# Interface swaps in a minibinder for an NAD(P)-dependent oxidoreductase

The target is an NAD(P)-dependent oxidoreductase from Actinomycetota.

Target sequence: MEPRRSTVVGVIGLGDIGSGVAGAVGRAGLELVVCDVRPEATAAFPEAEVARGPRELGARCDVMAVAVVTDAQVLDVLDPDSGALSTARPGSAVAVLSTVAPDTVRAVAETARRRHVDVVDCGVSGGQSAAKEGSLVAMVGGEPAVVDRLRPVLESFSSLVVHMGPLGAGIKAKLARNLVQYGSWLAAYEAQVLAEASGIELAKLAEVIRASDEKIGGASRLMFRPTVAPFGPDDHPGLVGAMRSAAELAHKDLGAALELADQLGVSLPLAAMTDDRADALFGLRPDGAAPAERAPGEQGAAT

Starting binder: MSERLREFADDAIEFIEDLAENEVPEGVTIEVELDDDDELSAIINIPPDVERTNRLRRQIGLVEFLVLMHDIFKTSDQ

Predicted starting complex, target first:
Amino acid sequence: MEPRRSTVVGVIGLGDIGSGVAGAVGRAGLELVVCDVRPEATAAFPEAEVARGPRELGARCDVMAVAVVTDAQVLDVLDPDSGALSTARPGSAVAVLSTVAPDTVRAVAETARRRHVDVVDCGVSGGQSAAKEGSLVAMVGGEPAVVDRLRPVLESFSSLVVHMGPLGAGIKAKLARNLVQYGSWLAAYEAQVLAEASGIELAKLAEVIRASDEKIGGASRLMFRPTVAPFGPDDHPGLVGAMRSAAELAHKDLGAALELADQLGVSLPLAAMTDDRADALFGLRPDGAAPAERAPGEQGAAT
Amino acid sequence: MSERLREFADDAIEFIEDLAENEVPEGVTIEVELDDDDELSAIINIPPDVERTNRLRRQIGLVEFLVLMHDIFKTSDQ
């Protein structure tokens, strides 16, 4: 059995994410070229070839993972005159792991198209720890055939690779995923505000919430519908009824917490907003509707 | 079991049974039960040769969500 020619994978930007990606690519047995302006960053990869700059990376690599920090840095390292795209071979590909504006990815892709170089955006989640272990969650935007071709490289540093849609969809999915993270941290903060004002030790509350989360799961448990639009007449009445019961429970529980907060003189603005929007959360009415636009039969707590 | 909890369970069971009978792919079974201790459960069997489409994943997630919400409702219902 003759071994196939190994794919040459370049990683440019060896910060927290990029260094983990490079390590995982190397452990997967793929040929690795690393590039960073900092000599100490590349020195951590003694078995990898080091490119002295983006032009050398472009000349050497079949797939280039870009994990620099800013939009300007992405454009610079992929510059068609002085960066990796100046030397990249037709049929090679770029994966932009950096969290940049969708317009930046489009600009990179337009430049790369002229050189017959494919581009995907690859939002990653899991932090430095998952990067080091090769277990990132990758959210990928690009043409299906390109994503399929790059999948073995993406899987070398990721435990899950999901094609989210066309170019830009990976970055957009990453932004949506981060909303869940930061929103849930604010919810935990408000829980701590209420608990502390109530005389509850925060370390004990944290122990309870961690144990409960292991059994219940997180916010993703509500993500089972194909749309956030309210339920309509074609939806099963049992499902709508169950969601109405869930909203009633939510109003009861949030109302009790907000009454306690008022008694204790603390402010829980997220909890108040959640109570206000609970019917919409469970699909029972449009969110933020103007008074003249409210459907008579979908009046939340009033019904 | 309170009236609200019973209503939730009845609505969820009606939906899950309709889903299992009329919507899931051939070979997939979902059996839902409310036991004597007022615990709602579902047993989901997906044969290995059935493709796990996005639609099927959402159907399973919804069944699991309803079972979870019933459990949460029991705590809140006293």

All structures and changes in binding described here are computed, and none has been checked by measurement.

## Mutant 1: L68->V

In this model, L68->V appears to leave binding about level with the parent sequence, meaning the best design so far, here the starting binder. On the binder's second helix, L68 rests against the target's I216 and R221. The shorter valine keeps only I216, at no evident cost or benefit. The parent sequence stays.

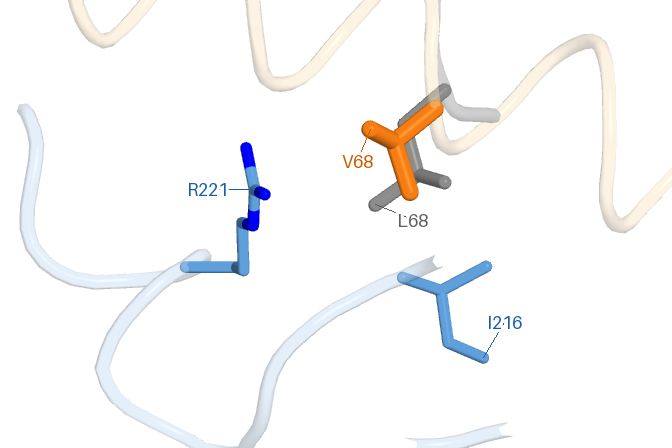
L68->V beside target I216 and R221, with the old side chain gray, the new one orange and the target residues blue. In every panel, a dashed line is a polar contact in that particular model; a bond that most other predictions lack is treated as absent in the text.

## Mutant 2: E14->A

It seems that E14->A is inconsequential for predicted binding. E14, on the binder's first helix, lies against target H236, which alanine only grazes. This glutamate contact probably contributes little. The swap is not kept.

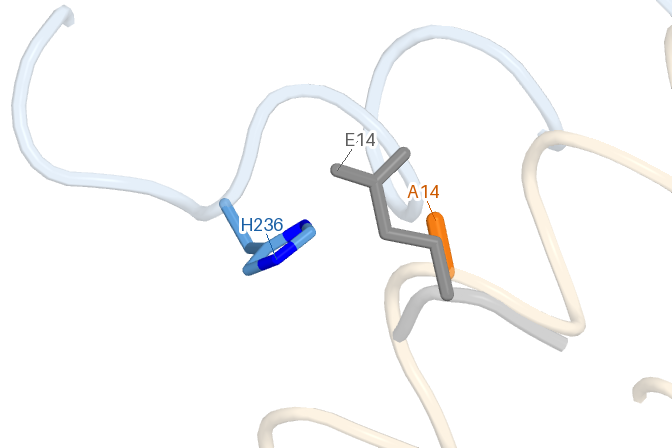
E14->A beside target H236.

## Mutant 3: L66->D + F73->Q

The computed verdict on L66->D + F73->Q is a severely impaired binder. In the parent sequence, L66 brushes target A242 and M243, while F73 sits against target A246 and L249. The mutant cannot be placed reliably on the target, so its contacts are unknown. Putting charged and polar groups opposite this nonpolar surface may be costly, but the two effects are not separated. Both swaps are dropped.

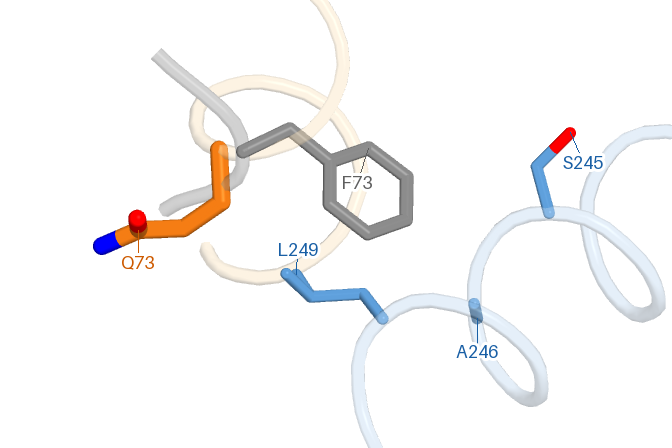
F73->Q, laid onto the earlier design's pose, with target S245, A246 and L249.

## Mutant 4: E64->M

E64->M is predicted to leave binding essentially unchanged. E64, on the binder's second helix, only just reaches target R221, and methionine finds no lasting partner. The position seems too peripheral for its charge to matter much. The parent sequence stands.

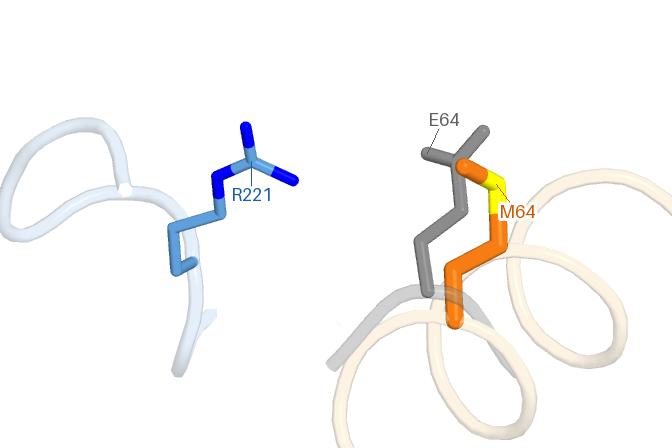
E64->M beside target R221.

## Mutant 5: F73->D

The model says F73->D leaves the interface about as strong as before. Aspartate still meets target L249 but gives up A246, and the salt bridge from binder R4 to target E248 disappears. Since position 73 tolerates even a charge, L66->D becomes the likelier cause of the loss in mutant 3, although it is not tested alone. F73 stays.

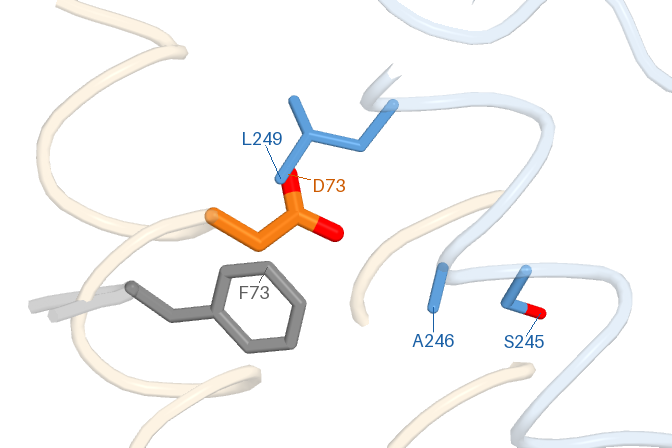
F73->D with target S245, A246 and L249.

## Mutant 6: L62->A

In this model, L62->A appears to make the design better at binding. Leucine, on the second helix, contacts target F224 and L239, whereas alanine keeps only F224. Binder L66 now takes up L239 and binder M69 gains target L249, while F73 leaves target A246. A smaller side chain may let the helix settle more favorably, so that its neighbors repay the lost contact. This mutant becomes the parent sequence.

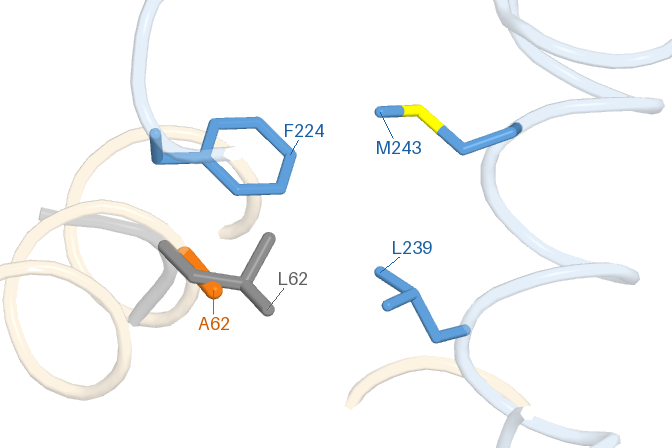
L62->A with target F224, L239 and M243.

## Mutant 7: F15->S

Placed in the new parent sequence, F15->S seems highly unfavorable to predicted binding. From the first helix, the F15 ring spans target H236, G238 and L239. Serine retains the last two but loses H236. Binder M69 and F73 also lose target L249 and S245, respectively. A small hydroxyl probably cannot replace the broad surface that the ring buries. F15 is retained.

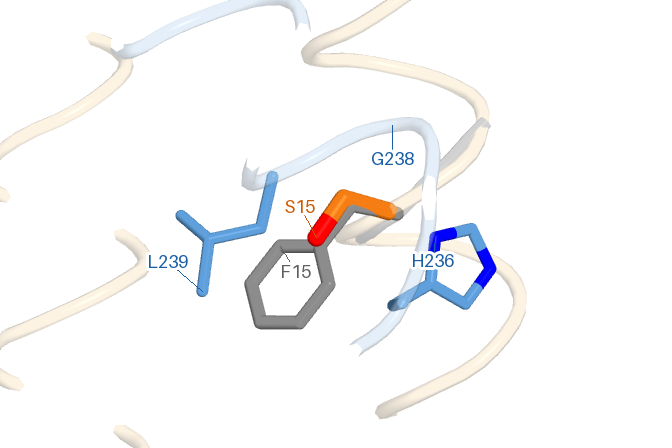
F15->S with target H236, G238 and L239.

## Mutant 8: S76->W

For S76->W, the modelled verdict is an impaired binder. Near the end of the second helix, serine lightly touches target L249, K252 and D253, while tryptophan skims only D253. Binder F73 regains target A246, but M69 loses target A246 and L249, and R58 loses target R225. The bulky ring may shift the helix without adding useful contact of its own. The swap is discarded.

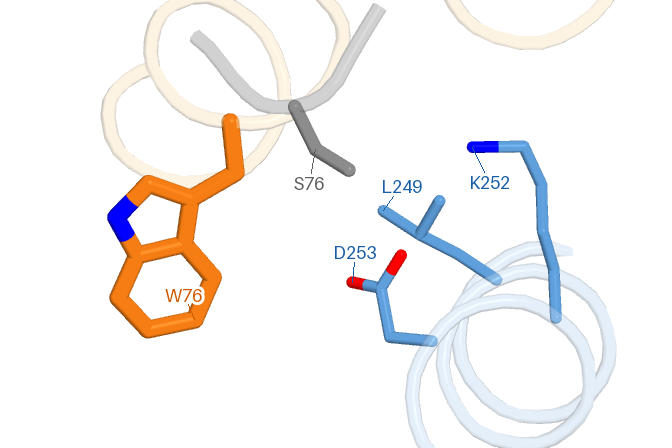
S76->W with target L249, K252 and D253.

## Mutant 9: G61->L + A62->F

G61->L + A62->F is predicted to weaken binding. Position 61 only grazes target F224 with either residue, while F62 keeps F224 and adds target R225. Binder R58 loses those same two partners, suggesting that the ring displaces it. Binder I72 and F73 gain target I216 and A246, respectively, but M69 loses A246. Added bulk is a plausible cause, though neither swap is isolated. Neither is kept.

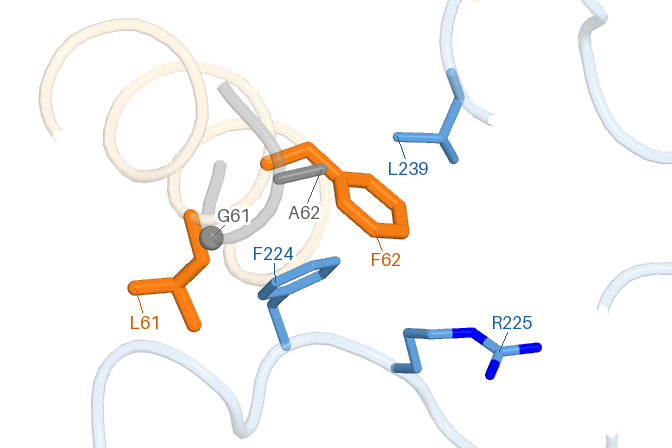
G61->L + A62->F with target F224, R225 and L239.

## Mutant 10: A12->N + D18->Q

The model says A12->N + D18->Q greatly weakens the interface. In the parent sequence, A12 faintly contacts target G238 and A242, and D18 lies against target H236. No dependable bound arrangement emerges for the mutant, so contacts cannot explain the loss or assign it to either swap. The parent sequence is unchanged.

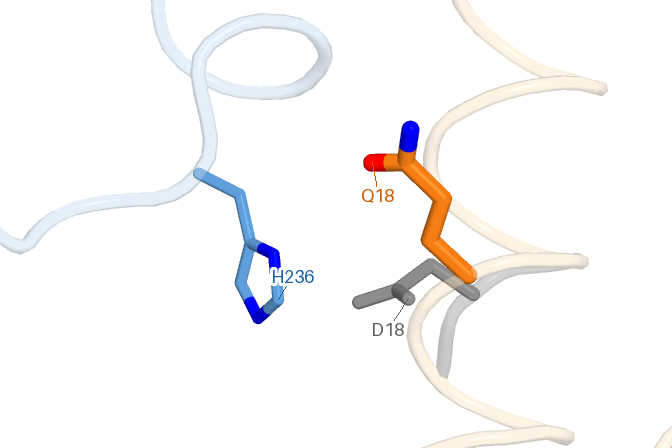
D18->Q beside target H236.

## Mutant 11: R4->K

In this model, R4->K appears to make binding no better or worse. R4, early in the binder's first helix, sits near the like charge of target K252, while lysine forms a salt bridge with target E248. The contacts do not explain why that pairing brings no gain, although both residues supply the same charge. R4 stays.

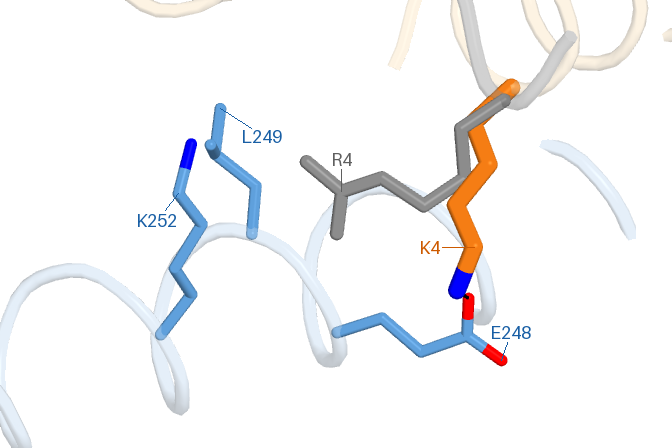
R4->K with target E248, L249 and K252.

## Mutant 12: A62->M

It seems that A62->M is unfavorable to predicted binding. Methionine contacts target F224 just as alanine does, but binder R58 loses target R225 and M69 loses target L249. With both leucine and methionine ranking below alanine, position 62 appears to suit a small side chain. A62 is retained.

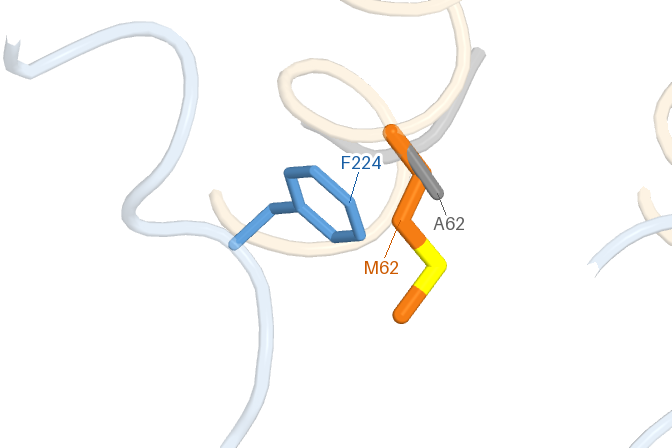
A62->M beside target F224.

## Mutant 13: L68->V

For L68->V, now made alongside A62, the computed verdict is an improved binder. This time valine keeps both of leucine's target partners, I216 and R221. Binder I72 also reaches I216, although R58 loses target R225 and M69 loses target L249.

The same swap is neutral in mutant 1, where the only difference is leucine at 62. Alanine there may seat the helix so that a shorter residue fits at 68, which illustrates how a swap's value depends on its surroundings. This mutant becomes the parent sequence.

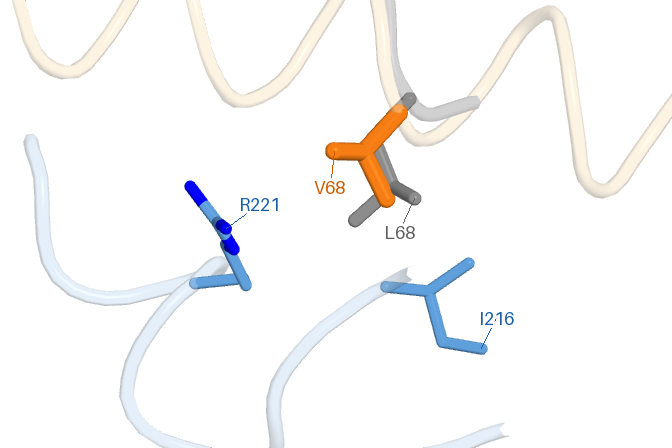
L68->V with target I216 and R221.

## Mutant 14: E7->R + F73->I

E7->R + F73->I is predicted to strengthen binding. On the first helix, E7 has no stable target partner, whereas arginine forms a salt bridge with target E248. On the second, isoleucine keeps phenylalanine's contact with target L249 but not S245. Binder R4 now lies against both S245 and L249, though close to the positive target K252. Better charge pairing and a smaller residue at 73 could each help, and their shares are unknown. Both swaps enter the parent sequence.

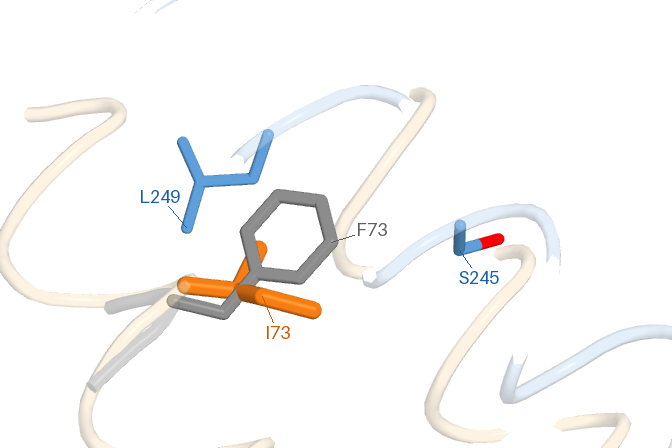
F73->I with target S245 and L249.

## Mutant 15: R4->L + F8->L

The model says R4->L + F8->L weakens the interface. L4 touches target S245 and E248 but lacks arginine's salt bridge to E248 and its contact with L249. L8 meets target A242 and S245, as F8 does. On the binder's other helix, S76 loses a hydrogen bond to target D253, and D77 loses a salt bridge to target K252. The missing polar links may explain the decline, but losing the ring at 8 could also contribute. Both swaps are dropped.

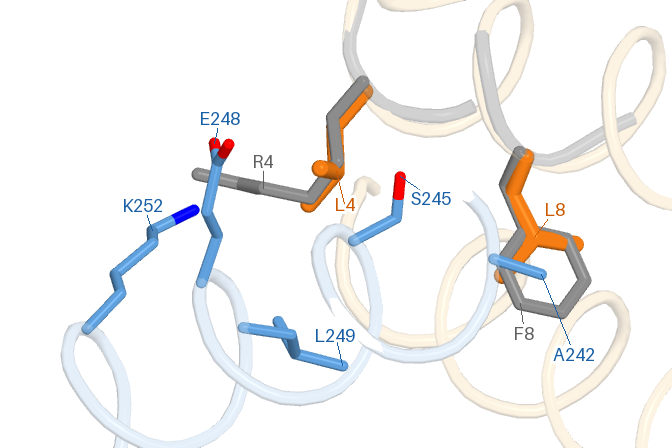
R4->L + F8->L with target A242, S245, E248, L249 and K252.

## What the target wants from a binder

The best design is mutant 14, which carries E7->R + L62->A + L68->V + F73->I and is predicted to bind far better than the start.

Final binder: MSERLRRFADDAIEFIEDLAENEVPEGVTIEVELDDDDELSAIINIPPDVERTNRLRRQIGAVEFLVVMHDIIKTSDQ

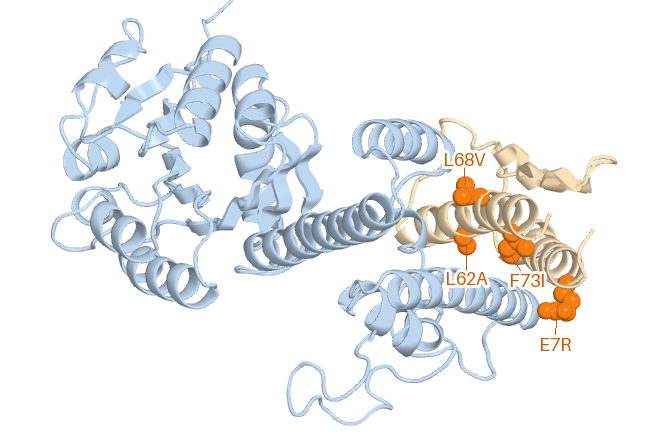
The final complex, with the target pale blue, the binder pale orange and side chains that differ from the start as orange spheres.

On the binder's first helix, the predictions favor a large nonpolar side chain at 15, where phenylalanine covers target H236, G238 and L239. Binder F8, D11 and D18 extend this contact face. Positive residues at 4 and 7 pair with target E248, although the evidence for their value comes from double swaps.

On the second helix, the predictions favor a nonpolar face of restrained bulk. Binder F65 lies among target R221, L222, F224 and M243, L66 meets target L239, and M69 meets target A246, though none is varied alone. Alanine suits position 62, opposite target F224, and with it valine suits 68, opposite target I216 and R221. Position 73, against target L249, is more tolerant. Polar residues flank this face, with R58 along the target loop from F224 to P226, and S76 and D77 linked to target D253 and K252.

The predictions argue against serine at 15, larger side chains at 62 and tryptophan at 76. On the less direct evidence of paired swaps, they also discourage a charge at 66, leucines at both 4 and 8, and asparagine at 12 together with glutamine at 18.